Mutating a nanobody against a Zymobacter membrane protein

The target was a predicted membrane protein from Zymobacter, possibly a single domain of it: MTGALVEFTHHDHQDSVYTTRIGLIFRKTLTITAEGLQWKNRFIHFNDIAAIGWGGLYPIYSFIPTGTIYCILLQDDRDRFPTQIVTRRKSVYKKIVEQLWEHACSRLMISLLVGLQHGKRYRFSSAVIDDRGLYISRPRLLRPSEMFYFTWDRVDLWSNNGQLFIGQRNGLFHQLPYASCDNIHLLEAMVSSAIEHGYDQLSQLLK

The starting nanobody, numbered sequentially rather than by an antibody scheme: EVQLVESGGGVVQPGGSLRLSCVASRITKPPLLMAWYRQTPGNQRDWLATIAYSGTAVYADSVKGRFTVSRDNAKNTVYLQMNSLRPEDTALYYCRDVMNNYWGQGTLVTVSS

Modelled complex:
Amino acid sequence: MTGALVEFTHHDHQDSVYTTRIGLIFRKTLTITAEGLQWKNRFIHFNDIAAIGWGGLYPIYSFIPTGTIYCILLQDDRDRFPTQIVTRRKSVYKKIVEQLWEHACSRLMISLLVGLQHGKRYRFSSAVIDDRGLYISRPRLLRPSEMFYFTWDRVDLWSNNGQLFIGQRNGLFHQLPYASCDNIHLLEAMVSSAIEHGYDQLSQLLK
Amino acid sequence: EVQLVESGGGVVQPGGSLRLSCVASRITKPPLLMAWYRQTPGNQRDWLATIAYSGTAVYADSVKGRFTVSRDNAKNTVYLQMNSLRPEDTALYYCRDVMNNYWGQGTLVTVSS
């Protein structure tokens, strides 16, 4: 770069830009703007994202732990398959998660709460919810599964081994993976906040 | 902990406009959902609007079309633009960090009739 002049066209409004490279041999550029993510020659708008997941993985090869691999999964409405971003750099992972939380998840939270207020039911992996509670099925031998419904005041949340558990600690519960395109982080935040506020309807977070 | 400070209240004539601000300070994470409320003496607090970090907003029917909520995330500030003000809009106006349940102290708006 030394001894060269480079002309730049500068926009009148400057976006916040985060740029880094990921990979060992074939390093790829990740760029994050106020509008979305540039990854592997694709731009994914935050407003087009319908489902998100993220978490750490601890792969073991022949009894040797290889350290933590951080995974982020994004599903937009246009794509048949989710976009996957994988890195061992925790700082990069945290930056992506922060941006997704702020820009995509905040929008999705509003949409979920409005839908719940209007009586919609939502599925998060195996879990089905409405504004007042959680549906859980109990499998039965040689018979159709029995369906139970628990109001939020009777529901607990806890986490273990990269999964959210939601239901009754000494009874029926769902086991939901965070690192899947099922919006489990959104479910956790919404339900835990409503329970902490003492709300009996999730949509009370809206008003 | 998080501190919310509303400002921009005052006295305005019917049909006038006013812009309220809510500045969030001492934050470790930006508030995901921010909301505006108002309260008149002897009455329950009325919800007006909620805005996500992304800028997505929802409004109460009573203010739809007259009030606009917006946010400047770089300044950790949420705004309430109030147009076509009526004497019925006279109230103490509050902002709230919805997910964490923090409230500001409020700013007074008086619409003279």

All structures and binding outcomes here are predictions drawn from modeled interfaces, not measurements.

The first candidate, L33A/R96F/N101R, greatly decreased binding according to the structural model, which found no reliable pose for it. In the parent (the best design so far), binder L33 lay against target I110, R96 hydrogen-bonded to target Y199, and N101 touched target H197. The mutations shortened a hydrophobic side chain, removed a hydrogen-bond donor and added a long cation, and their effects could not be separated.

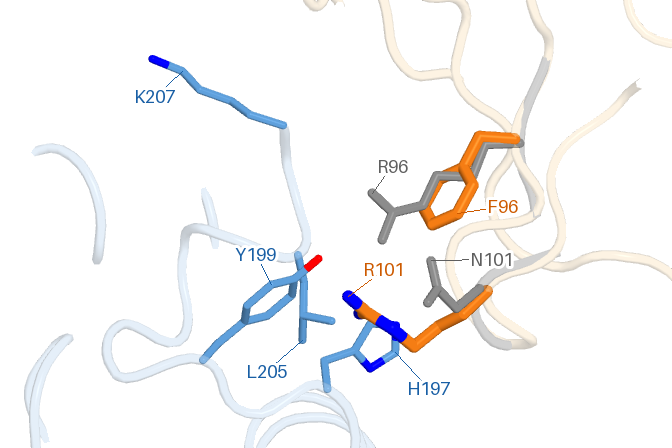
R96F and N101R overlaid on the parent's pose near target H197, Y199, L205 and K207, with old side chains gray, new ones orange and target residues blue. Only one of the repeated predictions is pictured each time, with dashes for its possible hydrogen bonds; the discussion ignores those that don't recur across predictions.

The L33H/S54G/V98E variant showed far poorer predicted binding and had no dependable placement either. Binder L33 and V98 had rested on target I110 and L205, and S54 had a backbone hydrogen bond with target S106. Polar groups facing those hydrocarbon side chains may have been costly, as may the flexibility of glycine.

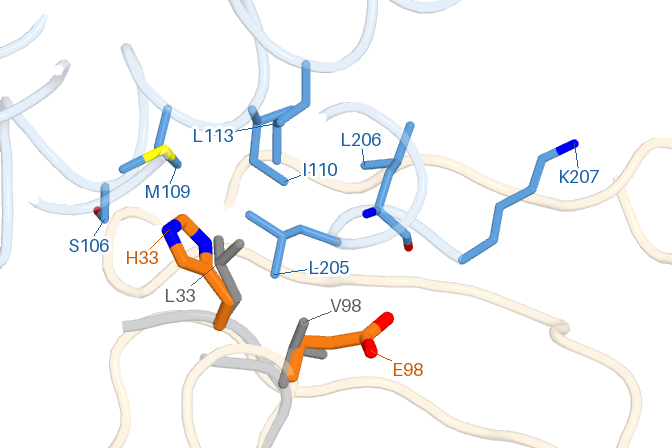
L33H and V98E overlaid on the parent's pose near target I110, L205 and L206.

P30N/S54A against the parent was roughly a tie in predicted binding, so the parent stayed. Binder N30 added a hydrogen bond to target E102, which proline had only touched. A54 kept the backbone bond with target S106 and met target H103, suggesting that the serine hydroxyl was dispensable.

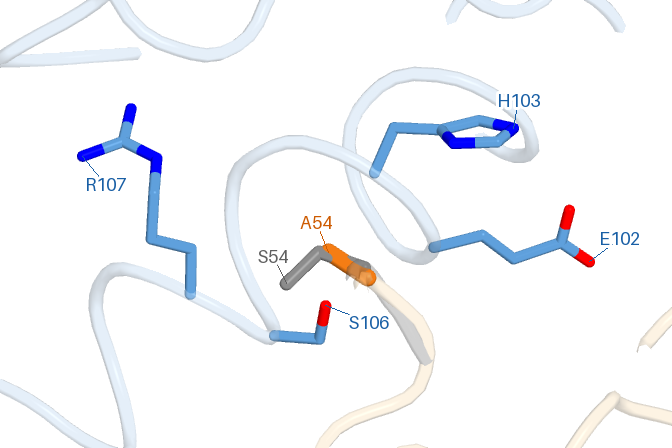
S54A beside target E102, H103, S106 and R107.

With T56N, predicted binding stayed about where it was, and the mutation was not kept. Binder residue 56 left target I110 for V6, F8 and R107, apparently an even exchange.

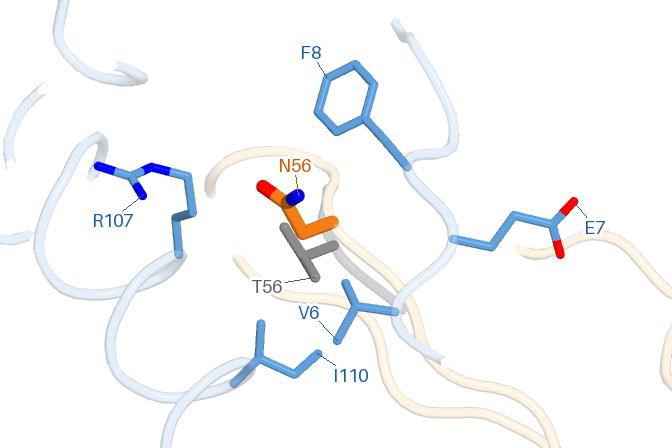
T56N among target V6, F8, R107 and I110.

According to the model, P30N/N100D increased binding, and this candidate became the parent. The amide of binder N30 again hydrogen-bonded to target E102, while binder residue 100 had no lasting contact before or after. That bond was the visible gain, but it had also formed in the P30N/S54A tie, so neither mutation could take the credit alone.

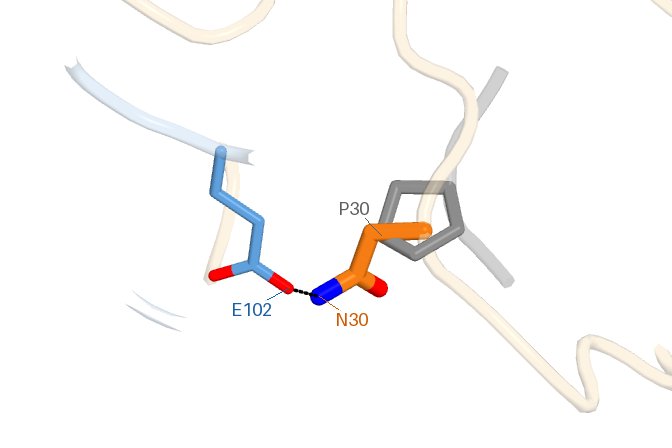
P30N next to target E102.

The A52S variant showed poorer predicted binding. Serine sat against target S106 and I110 as alanine had, and binder S54 and M99 even gained contacts with target S106 and M109, so the contacts did not explain the loss. One possibility is that a hydroxyl beside I110 gave up water without finding a good partner.

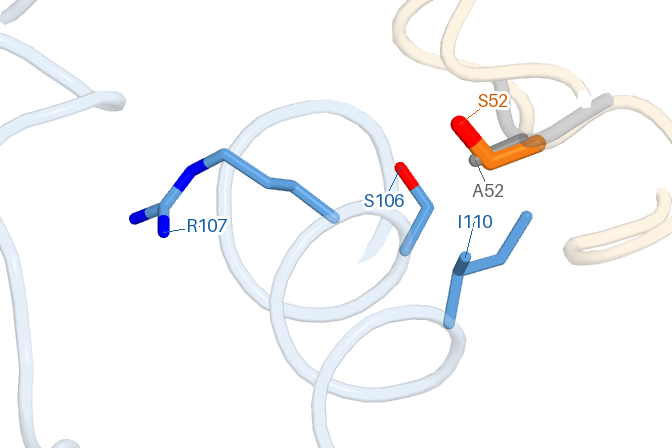
A52S facing target S106, R107 and I110.

T56N, tried on the new parent, came out about level in predicted binding and was set aside. The pose moved, and binder residue 56 traded target I110 for R107. The position seemed to accept either small polar side chain.

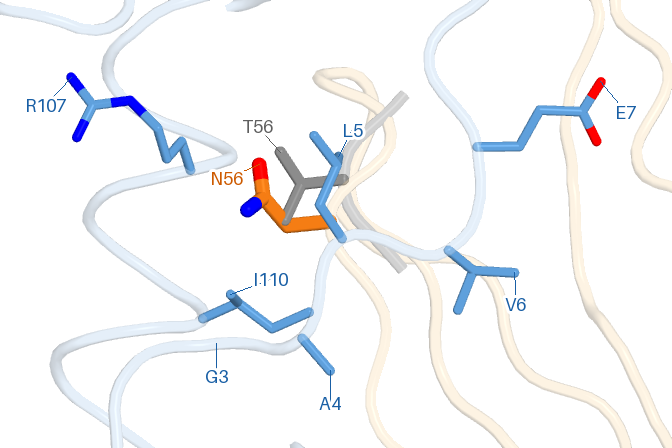
T56N near target V6, R107 and I110.

With V98Y, predicted binding fell steeply, and no trustworthy pose emerged. Binder V98 had lain against target L205 while its backbone bonded to target H197. Since this mutation came alone, the position was clearly sensitive, probably because it lacked room for a large ring.

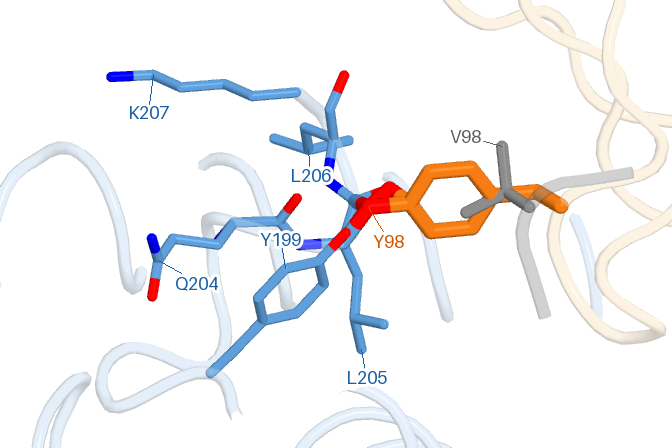
V98Y near target Y199, Q204, L205 and L206.

The model indicated that Y53K left binding essentially unaffected, and the parent was retained. Binder Y53 had hydrogen-bonded to target E102 and touched H103, whereas lysine only leaned on E102, forming no salt bridge despite its charge. Binder S54 gained a backbone-to-backbone bond with E102, but N30 lost its hold on that residue.

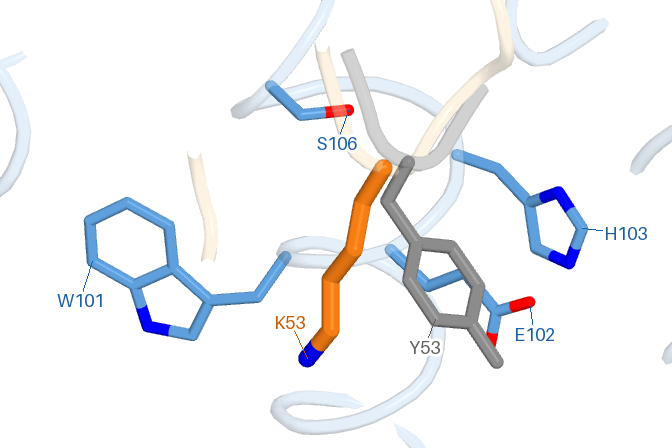
Y53K alongside target E102, H103 and S106.

The A52L/Y53K variant showed far poorer predicted binding and could not be placed with confidence. Y53K alone had been neutral, which pointed to A52L. Binder A52 lay against the target helix at S106 and I110, where leucine was probably too large. Together with A52S, this suggested a site for something both small and nonpolar.

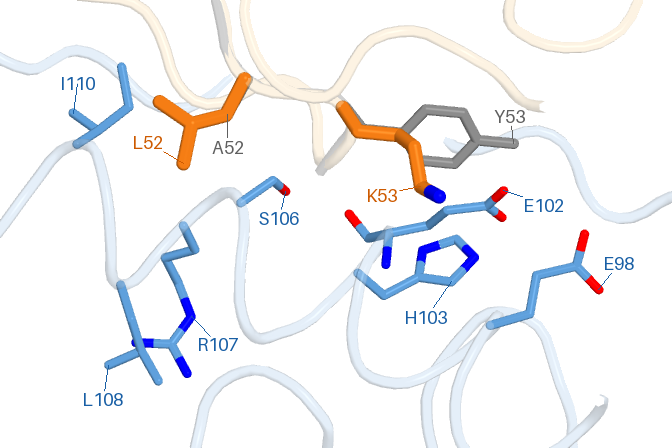
A52L and Y53K overlaid on the parent's pose near target E102, H103, S106 and I110.

For T56N/V98P/M99F against the parent, the predicted advantage went to the variant, and all three mutations were carried forward. Binder M99 had touched target A189 and S193. F99 kept these and also reached target M109, L113 and L205, with backbone bonds to S193 and H197. P98 stayed on L205 but lost valine's backbone bond to H197, and N56 only grazed target R107 and I110. A ring filling a largely hydrophobic pocket was an appealing explanation, although neither M99F nor V98P was tested alone.

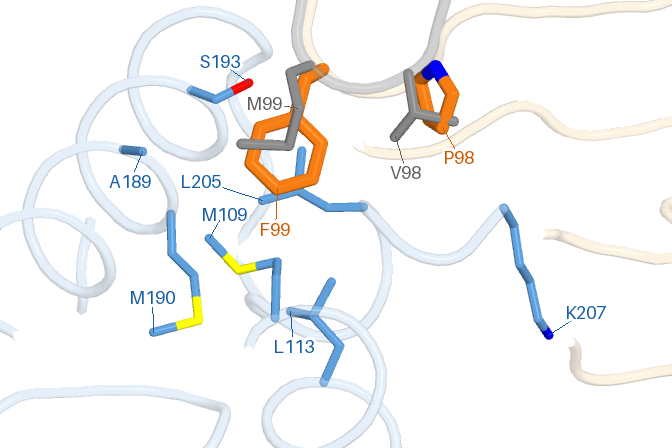
M99F and V98P near target M109, L113, A189, S193 and L205.

With N30S/P98V, predicted binding went down. Binder S30 still hydrogen-bonded to target E102, and V98 recovered its backbone bond to target H197. However, the pose shifted: binder F99 exchanged target L113 for M190, and Y53 lost target H103. Proline may have helped hold the CDR3 loop in shape, but N30S could also have contributed to the loss.

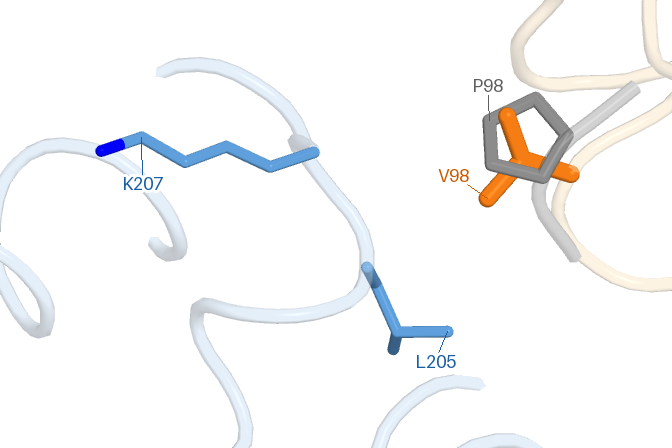
P98V beside target L205 and K207.

According to the model, S54D sharply decreased binding. Binder D54 kept the backbone bond with target S106 and the contact with R107, although the pose moved and binder Y53 came away from target H103. These modest differences hardly accounted for so large a drop. A carboxylate may have been poorly hydrated here or repelled by target E102; the nearby arginine evidently did not compensate.

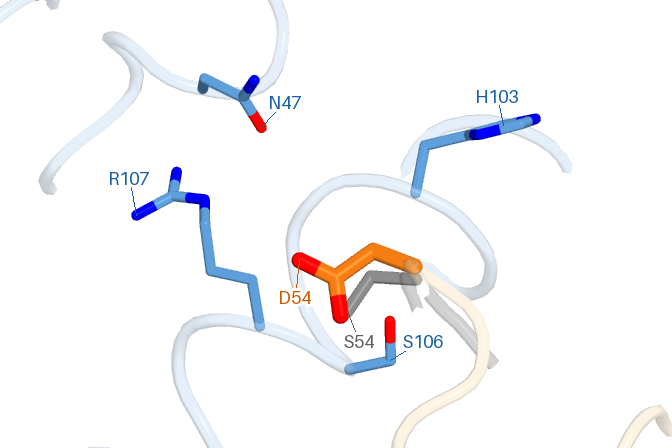
S54D near target H103, S106 and R107.

The L32Q/A57Y/F99Y variant showed much poorer predicted binding. Binder L32 had nestled against target W101, S106 and M109, whereas glutamine merely brushed E102. Y99 kept its backbone bonds but lost target M109, L113 and L205, and Y57 found no stable partner. Binder N30 also lost its bond to E102. Adding polar groups at two hydrophobic sites was a likely cause, though the blame could not be divided.

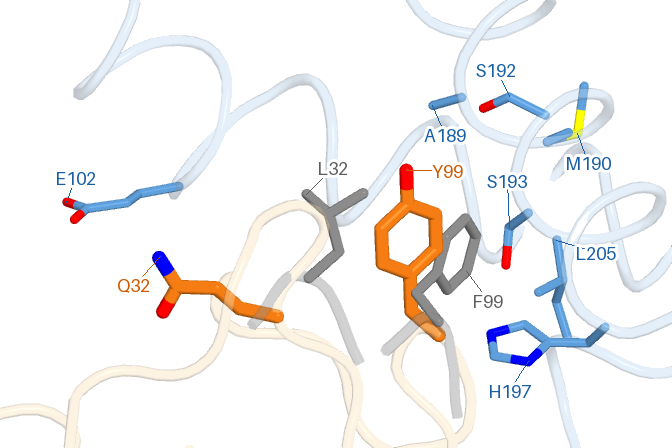
F99Y and L32Q with target E102, A189, S193, H197 and L205.

Y53R against the parent gave the predicted advantage to the variant, which became the new parent. Binder R53 formed a salt bridge with target E102 in place of tyrosine's hydrogen bond. Binder S54 and framework N73 also gained hydrogen bonds to E102, while N30 lost its own and F99 slipped off target L113. Lysine had made no such bridge in an earlier parent, so the reach and broad guanidinium group of arginine probably mattered as well as its charge.

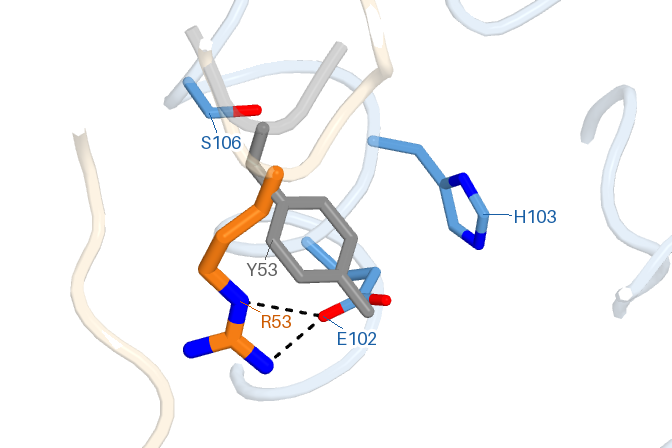
Y53R with target E102, H103 and S106.

With S54D/G55D/F99L, predicted binding dropped heavily, and no convincing pose remained. Binder S54 had lain along target E102, H103, S106 and R107, G55 had no regular contact, and F99 had filled the pocket around target M109, A189 and L205. S54D had already been very damaging alone, so little could be learned about the other two mutations.

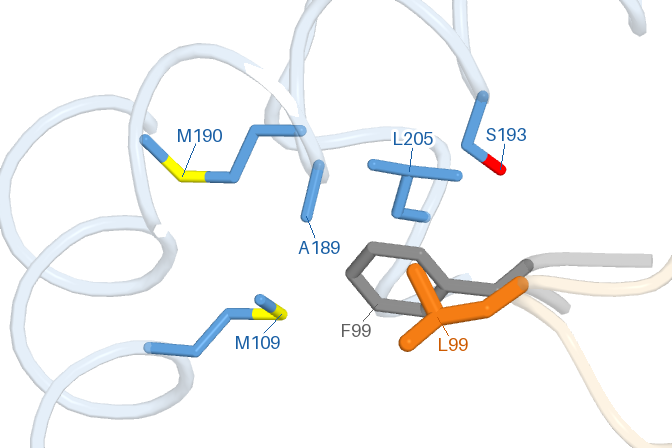
F99L near target M109, A189, S193 and L205.

The model indicated that R96L/F99I greatly decreased binding. Binder L96 lost arginine's hydrogen bond to target Y199 and only skimmed K207, and the bonds from binder P98 and N101 to Y199 vanished too. I99 kept target L205 and the backbone bond to H197, but lost M109, A189 and S193. New contacts from binder Y37 to target K207 and from V58 to target V114 did not make up for this. Both the polar anchor and the filled pocket were disrupted, and either could have been decisive.

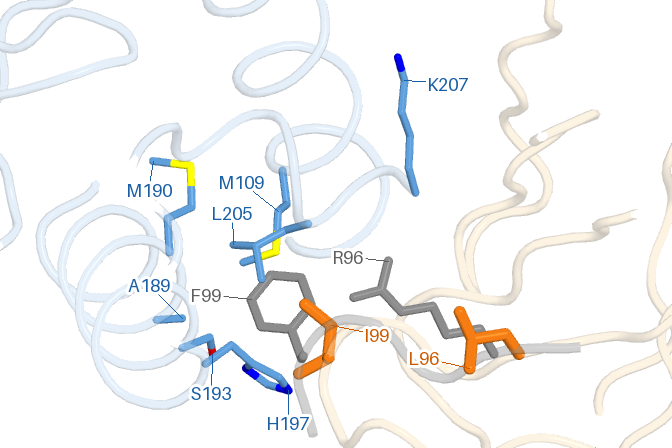
F99I and R96L near target M109, A189, S193, H197, L205 and K207.

The S54A/D100N variant showed nearly unchanged predicted binding and was not adopted. Binder A54 reproduced serine's contacts, including the backbone bonds with target E102 and S106, and binder residue 100 scarcely reached target H197 in either form. Binder Y37 and N56 gained contacts with target K207 and R107, to no evident benefit. The result again suggested that position 54 worked through its backbone, and gave no support to a need for charge at 100.

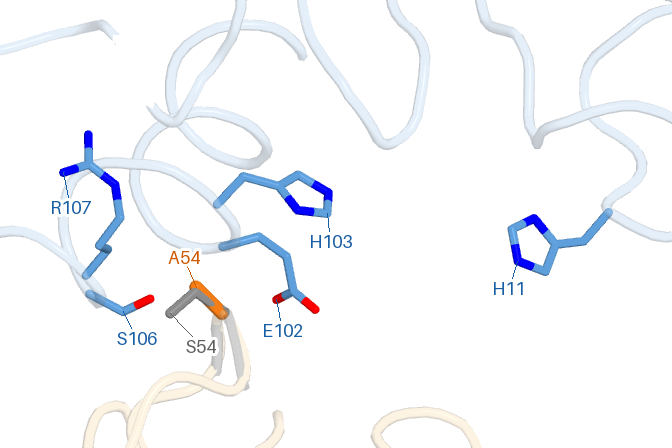
S54A beside target E102, H103, S106 and R107.

The best design overall was therefore the Y53R candidate, which carried P30N/Y53R/T56N/V98P/M99F/N100D relative to the start. It had a confidently modeled interface and was predicted to bind far better than the starting nanobody.

Its sequence was: EVQLVESGGGVVQPGGSLRLSCVASRITKNPLLMAWYRQTPGNQRDWLATIARSGNAVYADSVKGRFTVSRDNAKNTVYLQMNSLRPEDTALYYCRDPFDNYWGQGTLVTVSS

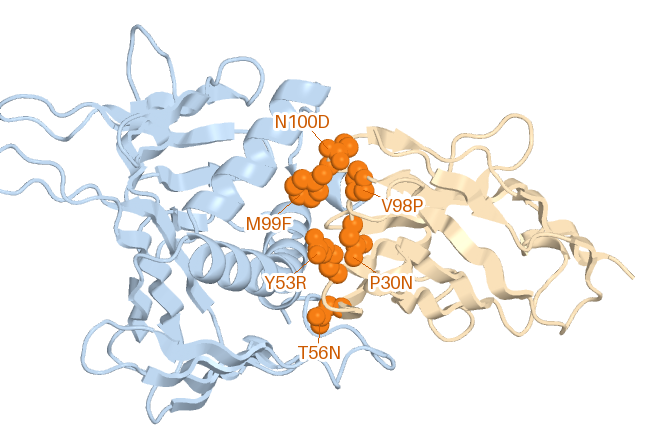
The final complex, with the target pale blue, the binder pale orange and side chains that differ from the start as orange spheres.

Taken together, the predictions favored a binder that held two neighboring regions of this target. Along the helix from target W101 to I110, they favored arginine at binder 53 to pair with E102, alanine at 52, and serine or alanine at 54, where the backbone made the hydrogen bonds. Binder L32 and L33 covered the hydrophobic residues of this helix, though they were only ever mutated in combination.

In the second region, the favored design placed phenylalanine at binder 99 among target M109, A189, S193 and L205, with compact proline at 98 against L205. Binder R96, N101 and the backbone of P98 hydrogen-bonded to target Y199, while W47 and T50 bonded to the backbone of target L206. Binder 56 accepted threonine or asparagine, and the preferences at 30 and 100 remained uncertain.

The clearest things to avoid, by these predictions, were aspartate at binder 54, tyrosine at 98, and serine or probably leucine at 52. Candidates that replaced L32, L33, R96 or F99 also fared badly, though always with other mutations present. Extra contacts alone did not guarantee a predicted gain; the size and polarity of each side chain appeared to matter more.